Researcher: A tyrosine at the start of a short helix marks this site on an ExbD/TolR family protein from Asticcacaulis. The target sequence is: MTYKNATVIASIAVAFLHPPVATARTDPPAAVAIDVTIVVRVVDAKTVRVDDQDVAIGDLRTVLATQQGTAATRQTRILLAVSPQTPYDDFMAVLKQIQAWGYVRIALVRDDR

The starting antibody Fv is: VH: EVQLVESGGGLIQPGGSLRLSCAASGFTFSDYRMSWVRQAPGKGLEWVSVILQRGRTYYADSVKGRFTISRDNSKNTLYLQMSSLRAEDTAVYYCARFRFFTDQYWGQGTMVTVSS VL: DIQMTQSPFTLSASVGDRVTITCRASQSVLNALNWYQQKPGKAPKLLIYAASNLQSGVPSRFSGSESGTDFTLTISSLQPEDFATYYCQQNLNLRFTFGQGTKVEIK

In silico complex, binder last:
């Protein structure tokens, strides 16, 4: 039905800070690329909610980067939760900001809260 | 029950003017954005215009400058003032209430025929 | 404006057939895509919202899917009451747009 507080699969693997240049070793260190999903609930044009915490739009980029970890921005899935009552301008302001940061895997989900 | 009832359609000559009305009931009209969608005979659906709760308006390029959407919240009524009508404006005009997801209500439509 | 290109324009099918209708958006609309059914003389009826979610009261033989900007409505086993015209509609922005429609006809 609708999404509630969808859980982001936390990635894990200890990051190796090495460059992508081939280093000869058995393959352990590269964190397995994890397909990260982050739920962002629209509260208004200036405030969203992530993990049940209010986040100002000015802090959201940092919050998203922390949650995505080593996942590439273009591979990170954002579920943008809106309710039927959400004003269009508030939704569009948040959407445009997330897109401007390079997120491309975005889907709308119904927020029934 | 939500009801949307359009009226004011009819036969008009090219260059003429006509005002459509949509009477709304069964909901708090002022809380909703309202839209007009039209359908020419035997053709598909075409968005015409929307007015937001606070009065901001948007129009399809094909009607911009000729049509004006408005609302009177005290009368629970949506309007479409059409001017400089053309044969291509001939259509059934639907009043619609849309929100995100499943909140989709349509009137039954009113026919506008623009013909010499 | 976002163009919605729907195909086929007309589809002839028999009761029991699996029917597939496609819609392509000219740019990303996320999953903000609805499918409507319209019968002659009636206003459109919502079948699918947000690309893949079935509207309440709509039979489970209807389903929707997406891949990028391509969207598909599937009727798994066509019934006599399903002969109608189907429209996709993007509703990402307030200037929402419809596909041209697909008329599903008997035979």
């Amino acid at each position: 039905m609708t999404y509630k507080n969808a859980t982001v699969i936390a990635s894990i693997a200890v990051a190796f800070l090495h460059p992508p240049v081939a280093t000869a070793r058995t393959d352990p260190p590269a964190a397995v690329a994890i397909d990260v999903t982050i739920v962002v609930r629209v509260v208004d044009a200036k405030t969203v909610r992530v993990d049940d915490q209010d986040v100002a739009i000015g802090d959201l980029r940092t919050v998203l980067a922390t949650q995505q970890g080593t996942a590439a921005t273009r591979q990170t899935r954002i579920l943008l939760a809106v309710s039927p009552q959400t004003p269009y301008d508030d939704f569009m302001a948040v959407l445009k900001q997330i897109q401007a940061w390079g997120y491309v895997r975005i889907a709308l989900v119904r927020d029934d809260r | 029950e939500v009801q949307l009832v359009e009226s004011g359609g009819g036969l008009i000559q090219p260059g003429g003017s006509l005002r459509l009305s949509c009477a709304a009931s069964g909901f708090t009209f002022s809380d909703y954005r309202m839209s007009w969608v039209r359908q020419a005979p035997g053709k598909g659906l075409e968005w015409v215009s929307v007015i937001l709760q606070r009065g901001r308006t948007y129009y399809a390029d094909s009607v911009k400058g000729r049509f004006t959407i408005s609302r009177d919240n005290s009368k629970n009524t949506l309007y479409l003032q059409m001017s400089s009508l053309r044969a291509e404006d001939t259509a059934v005009y639907y009043c619609a209430r849309f929100r995100f997801f499943t909140d989709q209500y349509w009137g039954q439509g009113t026919m506008v025929t623009v013909s010499s | 404006d976002i163009q919605m290109t729907q195909s086929p324009f007309t589809l002839s099918a028999s009761v029991g057939d699996r029917v597939t209708i496609t819609c392509r958006a000219s740019q990303s609309v996320l999953n903000a895509l609805n499918w409507y059914q319209q019968k002659p003389g009636k206003a459109p009826k919502l079948l699918i919202y947000a690309a893949s979610n079935l509207q309440s009261g709509v039979p489970s033989r209807f389903s929707g899917s997406e891949s990028g900007t391509d969207f598909t409505l599937t009727i798994s086993s066509l019934q006599p009451e399903d002969f109608a015209t189907y429209y996709c509609q993007q509703n990402l922005n307030l200037r929402f747009t419809f596909g041209q429609g697909t008329k599903v006809e008997i035979k």

What surrounds that tyrosine?

Modeller: Numbering sequentially along each chain, it is target Tyr88. The helix continues through Phe91 and Leu95, beside a loop around Pro84 and strands carrying Val82 and Ile106 to Arg110. All structures and outcomes here are model predictions, untested by experiment. Antibody residues are marked heavy or light, and the rest are the target's. A candidate's substitutions carry forward only if it beats the running best.

Researcher: Which direction does predicted affinity move with heavy Thr102→Ile, light Leu30→Ile and light Leu94→Phe?

Modeller: Sharply downward. In the starting design, heavy Thr102 hydrogen-bonds to Arg110, light Leu30 rests against Leu95, Ile106 and Leu108, and light Leu94 meets Tyr88. Isoleucine cannot make that side-chain hydrogen bond, but no reliable complex emerges to show which change matters.

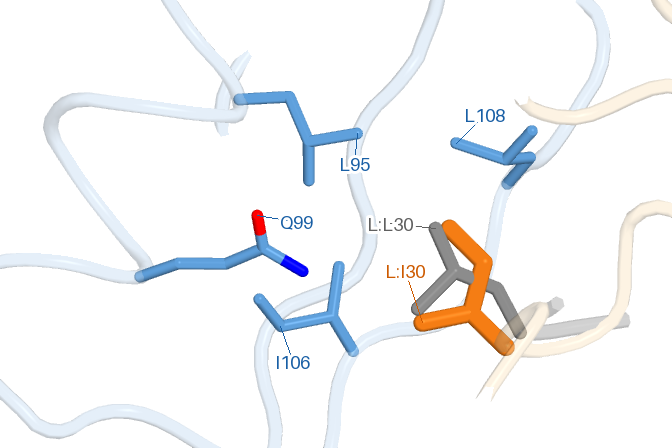
Light Leu30→Ile near target Leu95, Ile106 and Leu108, with the old side chain gray, the new one orange and the target's residues blue. The close-ups each come from a single predicted structure, whose polar contacts are dashed; the text goes by what most predictions agree on, which may be fewer bonds.

Researcher: How do heavy Arg99→Tyr and light Leu30→Trp look for binding?

Modeller: Very poor; predicted binding deteriorates greatly. Heavy Arg99 lies along Pro84 and Gln85, and light Leu30 fills a hydrophobic patch. Rigid rings may crowd either spot, though the new placement is too uncertain to tell.

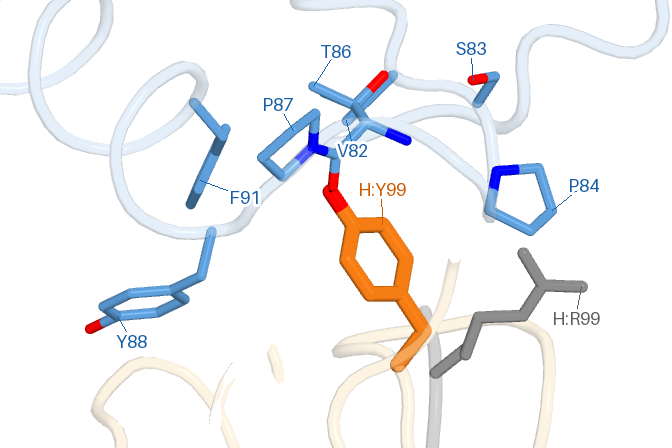
Heavy Arg99→Tyr near target Pro84, Thr86 and Tyr88.

Researcher: Would you expect heavy Arg56→Leu, heavy Phe100→Leu and light Leu92→Met to help engage the target?

Modeller: No, they should hinder engagement badly. They remove heavy Arg56's salt bridge to Asp89 and heavy Phe100's ring from Val82, Thr86 and Phe91, while altering light Leu92's contact with Phe91. Without a credible pose, the blame stays shared.

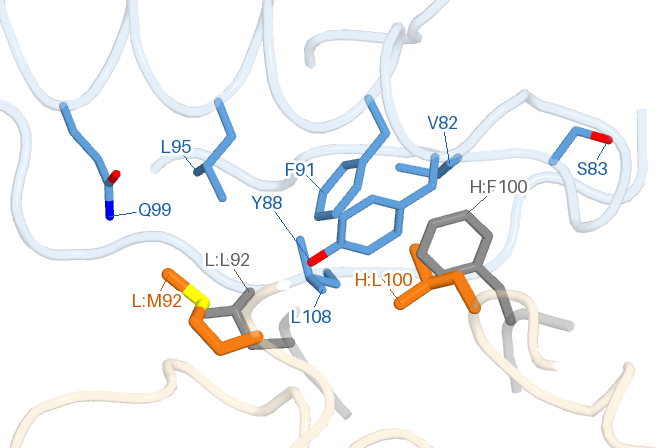
Heavy Phe100→Leu and light Leu92→Met near target Val82, Phe91 and Leu95.

Researcher: Tighter or looser after heavy Phe101→Tyr and light Ala32→Gly?

Modeller: Much looser, by prediction, with no settled binding mode. Heavy Phe101 covers Val82, Leu108, Val109 and Arg110, while light Ala32 only grazes Leu108. A hydroxyl could be costly to bury there, or glycine could loosen the loop.

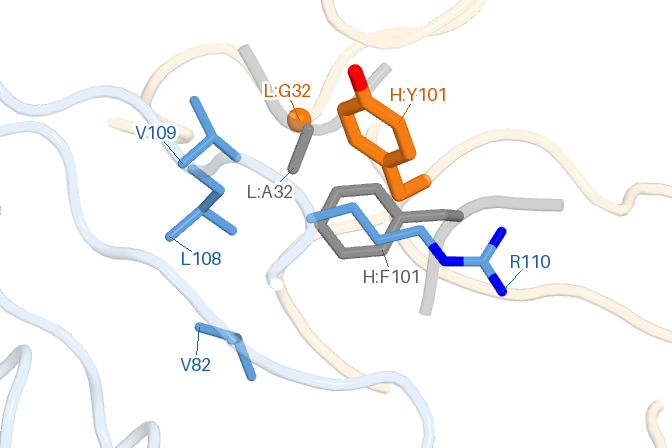
Heavy Phe101→Tyr and light Ala32→Gly near target Val82, Leu108 and Arg110.

Researcher: Where does affinity go with heavy Arg99→Ser and light Leu30→Gly?

Modeller: Downward, in the model. Heavy Ser99 hydrogen-bonds to Pro84's backbone, but light Gly30 merely brushes Ile106. The binder shifts, losing heavy Thr102's bond to Arg110 while gaining contacts that include a salt bridge from heavy Arg54 to Asp90. Stripping the leucine from its hydrophobic patch plausibly outweighs the gains.

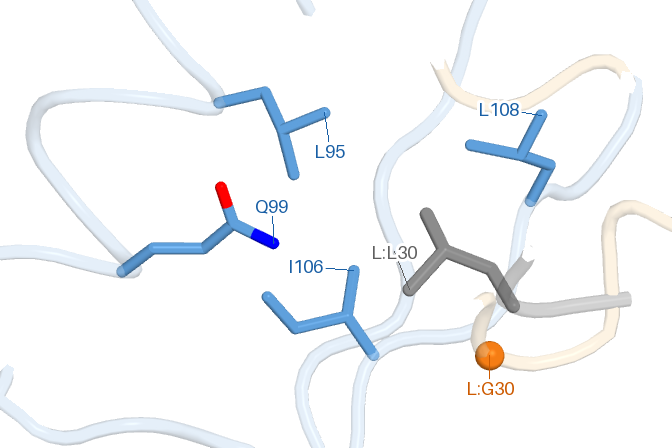
Light Leu30→Gly near target Leu95, Ile106 and Leu108.

Researcher: How does heavy Phe100→Tyr look on its own?

Modeller: Poor; computed binding weakens. The ring still meets Val82, Thr86 and Phe91, and it adds Pro84 and a hydrogen bond to Thr86's backbone as the pose moves. Those contacts don't explain the decline, and they show that an extra hydrogen bond is no guarantee of improvement.

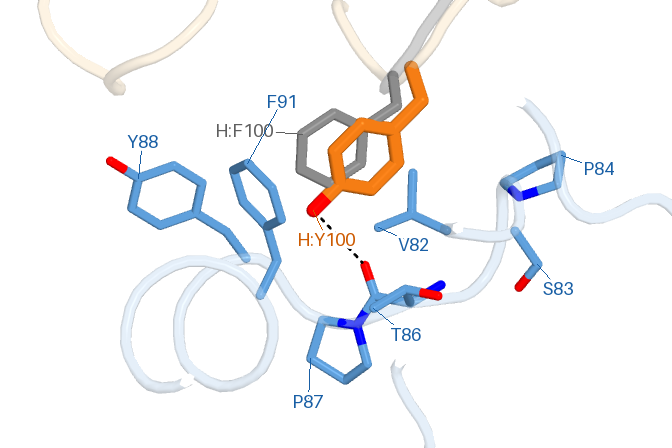
Heavy Phe100→Tyr near target Val82, Thr86 and Phe91, with the old binder laid onto the new pose.

Researcher: Would you expect Asn31→Tyr, Tyr49→Leu and Asn93→Arg, all light, to help?

Modeller: No, they should hinder engagement severely, and the model cannot place the binder with confidence. Light Asn31 touches Ala107 and Leu108 and hydrogen-bonds to Leu108's backbone, making it a natural suspect. Light Asn93 only skims Tyr88, and light Tyr49, in the framework, has no consistent contact.

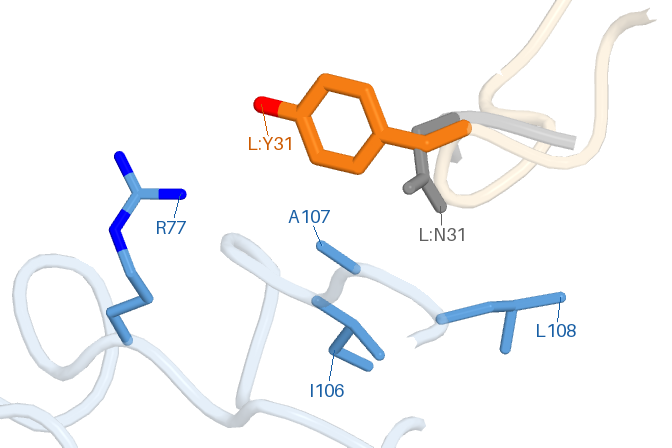
Light Asn31→Tyr near target Ile106, Ala107 and Leu108, with the variant laid onto the earlier pose.

Researcher: Tighter or looser with heavy Thr102→Ser, light Leu92→Trp and light Asn93→Thr?

Modeller: Far looser, the prediction says. Serine retains a hydroxyl that might reach Arg110, whereas tryptophan greatly enlarges the side chain facing Phe91. Crowding is possible, but there is no dependable structure to check.

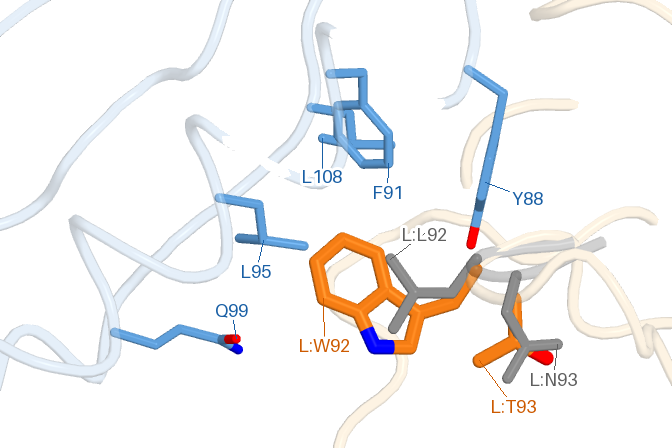
Light Leu92→Trp and Asn93→Thr near target Tyr88, Phe91 and Leu95, with the variant laid onto the earlier pose.

Researcher: Which way does affinity move with light Leu30→Tyr and Leu94→Thr?

Modeller: Steeply downward in the model, which finds no convincing arrangement. Both leucines offer nonpolar surface, one to Leu95, Ile106 and Leu108 and the other to Tyr88. The replacements differ in size and are more polar, which may suit neither spot.

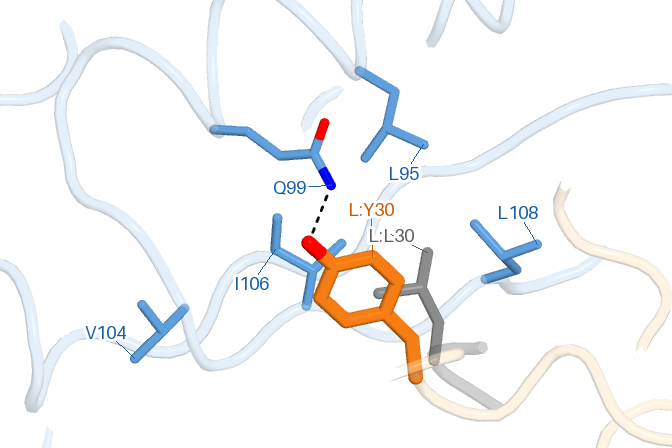
Light Leu30→Tyr near target Leu95, Ile106 and Leu108.

Researcher: How does light Leu94→Ile look?

Modeller: Promising: predicted binding improves, and this becomes the running best. Light Ile94 still leans on Tyr88, and its backbone now hydrogen-bonds to it. The pose adjusts, bringing heavy Gln53 against Pro87 and heavy Arg54 into a salt bridge with Asp90. Branching nearer the backbone may seat the loop more favorably.

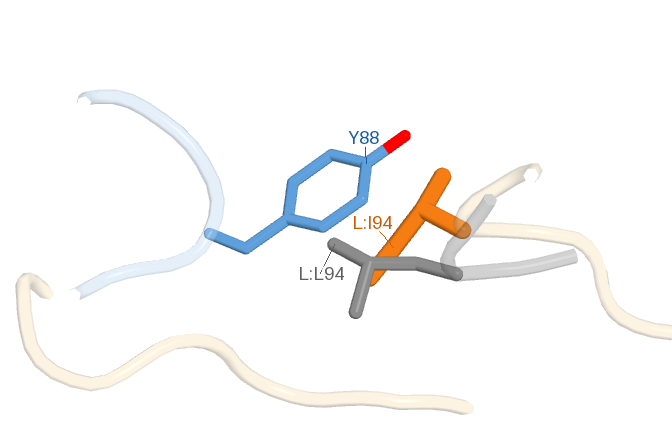
Light Leu94→Ile beside target Tyr88.

Researcher: Would you expect heavy Phe100→Trp, heavy Asp103→Thr and light Leu30→Trp to help that design?

Modeller: No, they should hinder it greatly. Heavy Phe100 sits against Val82 and Phe91, light Leu30 occupies its usual patch, and heavy Asp103 hardly reaches Pro84. The tryptophans may overfill the hydrophobic surface, though the complex is left unresolved.

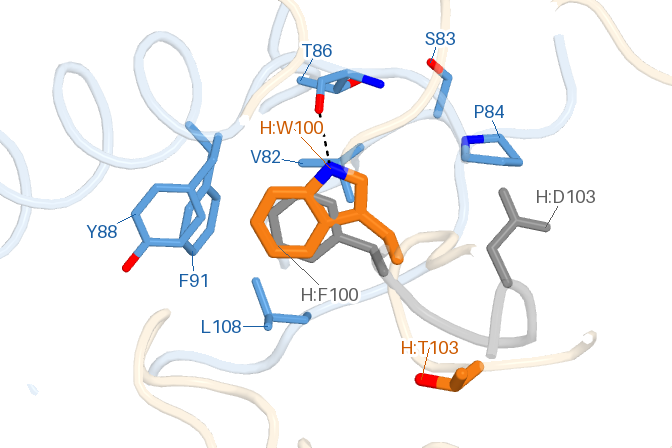
Heavy Phe100→Trp and Asp103→Thr near target Val82, Pro84 and Phe91.

Researcher: Tighter or looser after heavy Arg54→Ser and light Asn31→Phe?

Modeller: Predicted to be much looser, with no trustworthy pose. Serine lacks the charge to pair with Asp90, and phenylalanine has no amide to bond with Leu108's backbone. Either loss could contribute.

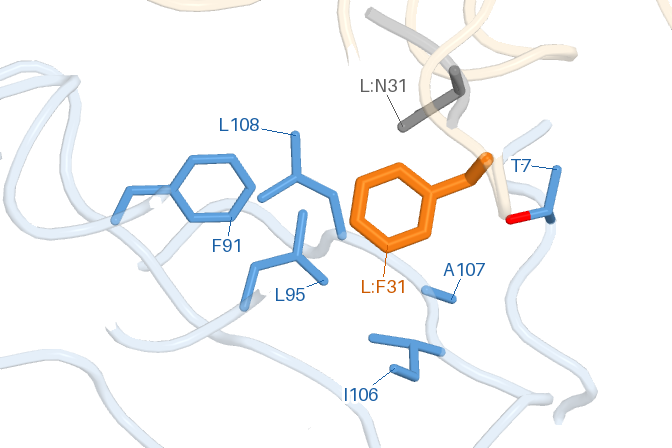
Light Asn31→Phe near target Ile106, Ala107 and Leu108.

Researcher: Which direction does affinity take with heavy Phe100→Glu, heavy Phe101→Tyr and light Asn31→Ile?

Modeller: A long way down, as computed. Glutamate brings charge to the spot facing nonpolar Val82 and Phe91, tyrosine adds polarity near Leu108, and isoleucine gives up the asparagine's hydrogen bond. All look unfavorable, but the docking is too doubtful to separate them.

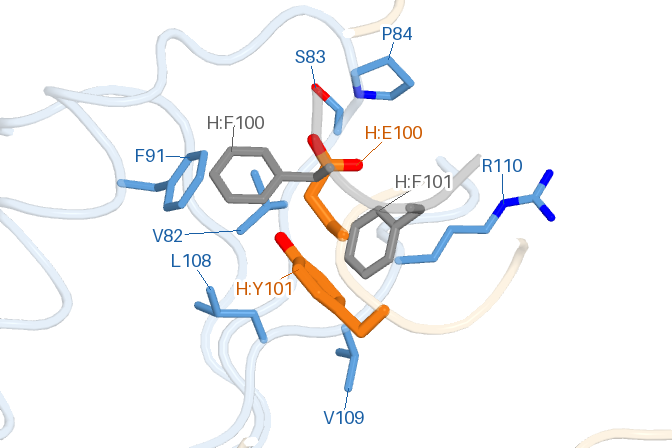
Heavy Phe100→Glu and Phe101→Tyr near target Val82, Phe91 and Leu108.

Researcher: How do heavy Thr102→Asp, light Gln55→Lys and light Ile94→Leu look?

Modeller: Promising; modelled binding strengthens, and all three enter the running best. Heavy Thr102 has only a marginal touch on Arg110 in the preceding design, whereas aspartate forms a salt bridge. Light Leu94 keeps both the packing and the backbone bond with Tyr88, and light position 55 stays clear of the target. Heavy Gln53 and Arg54 lose their contacts with Pru87 and Asp90. The new charge pair is the likeliest benefit, although no candidate isolates it.

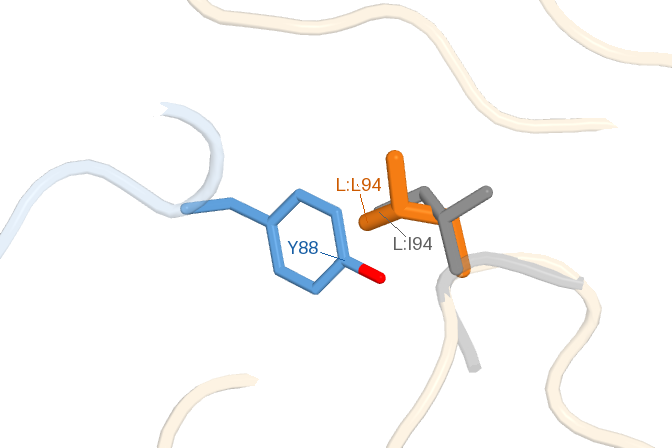
Light Ile94→Leu beside target Tyr88.

Researcher: Would you expect heavy Arg33→Leu, heavy Arg99→Tyr and light Leu92→Trp to help?

Modeller: No, they should hinder engagement. Heavy position 33 lets go of Tyr88, and light position 92 leaves Phe91 and Leu95. Heavy Tyr99 stays on Pro84, reaches Tyr88 and trades a hydrogen bond with Pro84's backbone for one with Thr86's. The shifted binder also brings heavy Tyr32 and Gln53 onto the target loop, apparently too little to repay the losses on the helix.

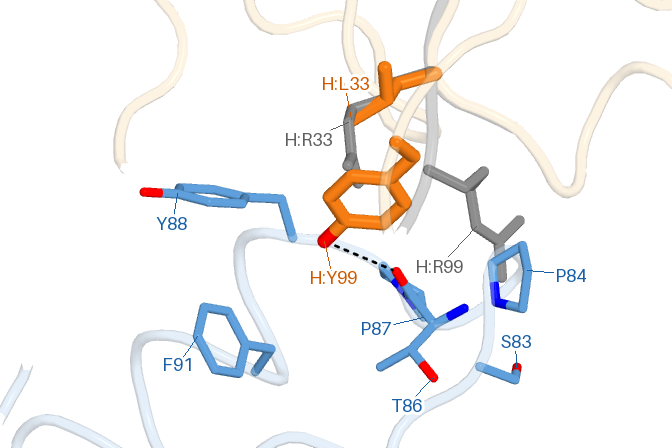
Heavy Arg99→Tyr and Arg33→Leu near target Pro84, Thr86 and Tyr88, with the old binder laid onto the new pose.

Researcher: Tighter or looser with heavy Phe100→Leu and Phe101→Gly?

Modeller: Far looser, by prediction, and no clear pose survives. These adjacent CDR-H3 rings span the surface from Phe91 across Val82 to Leu108. Shrinking one and removing the other probably empties the middle of the interface.

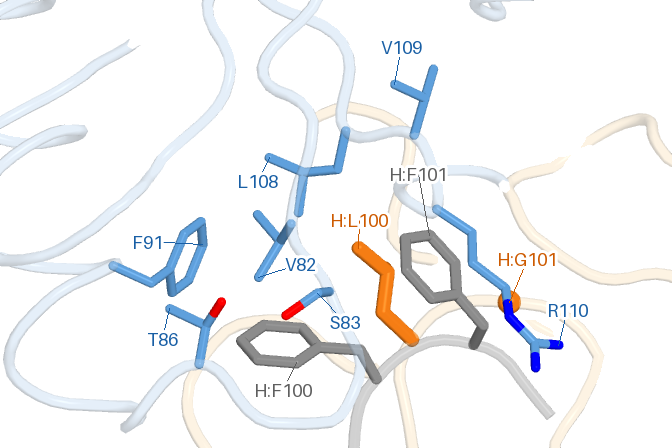
Heavy Phe100→Leu and Phe101→Gly near target Val82, Phe91 and Leu108.

Researcher: Which way does affinity go with heavy Arg99→Ser and light Leu94→Ile?

Modeller: Upward, in the model, so both join the running best. Heavy Ser99 preserves the arginine's packing and backbone hydrogen bond at Pro84, and light Ile94 preserves the Tyr88 contacts. The gains lie elsewhere: heavy Tyr32 meets Pro84 and hydrogen-bonds to Gln85, while heavy Leu52 reaches Tyr88. Serine may make room for its neighbors, but isoleucine has helped alone before, so the credit is uncertain.

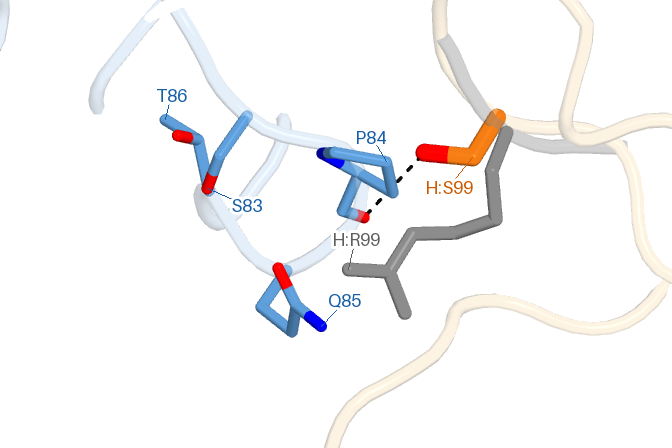
Heavy Arg99→Ser near target Pro84, Gln85 and Thr86.

Researcher: How does light Asn31→Tyr look by itself?

Modeller: Poor; predicted binding deteriorates. The tyrosine contacts Ile9 and Ala10 instead of Ala107 and Leu108, the backbone hydrogen bond disappears, and light Leu30 also loses Leu108. A small amide seems to secure this strand in a way the ring cannot.

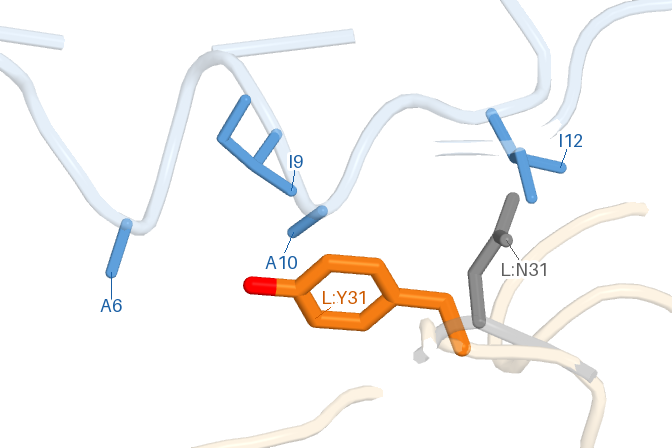
Light Asn31→Tyr near target Ile9 and Ala10, with the old binder laid onto the new pose.

Researcher: Which design is best overall?

Modeller: The one carrying heavy Arg99→Ser, heavy Thr102→Asp, light Gln55→Lys and light Leu94→Ile. It is predicted to bind far better than the start, with a confidently modelled interface in which heavy Gln53 and Arg54 again engage the target. Its sequence is: VH: EVQLVESGGGLIQPGGSLRLSCAASGFTFSDYRMSWVRQAPGKGLEWVSVILQRGRTYYADSVKGRFTISRDNSKNTLYLQMSSLRAEDTAVYYCARFSFFDDQYWGQGTMVTVSS VL: DIQMTQSPFTLSASVGDRVTITCRASQSVLNALNWYQQKPGKAPKLLIYAASNLKSGVPSRFSGSESGTDFTLTISSLQPEDFATYYCQQNLNIRFTFGQGTKVEIK

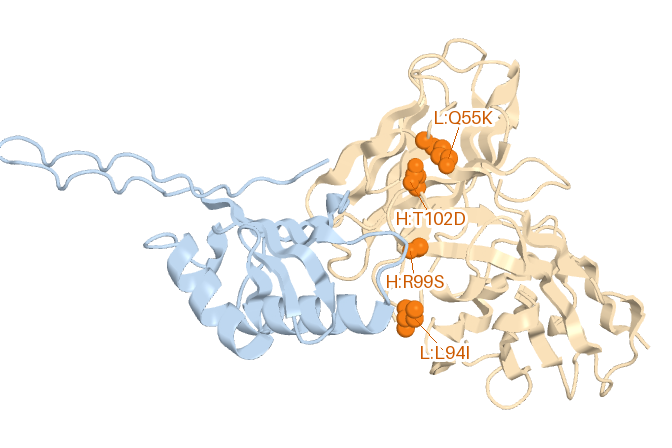
The final complex, with the target pale blue, the binder pale orange and side chains that differ from the start as orange spheres.

Researcher: What does this target want from a binder?

Modeller: The predictions favor a hydrophobic center, with phenylalanines at heavy 100 and 101 over Val82, Phe91 and Leu108. Beside them go leucines at light 30 and 92 and isoleucine at light 94, covering Ile106, Leu95, Phe91 and Tyr88. Around that center they favor well-placed polar partners: light Asn31 for Leu108's backbone, a small heavy Ser99 for Pro84's backbone, heavy Tyr32 for Gln85, heavy Asp102 for Arg110 and heavy Arg54 for Asp90.

The clearest things to avoid are tyrosine at heavy 100 or light 31, since each weakens predicted binding alone. Combined substitutions give less specific evidence, but they argue against bulky rings at light 30 and 92, against stripping away central side chains, and against putting charge on the hydrophobic surface.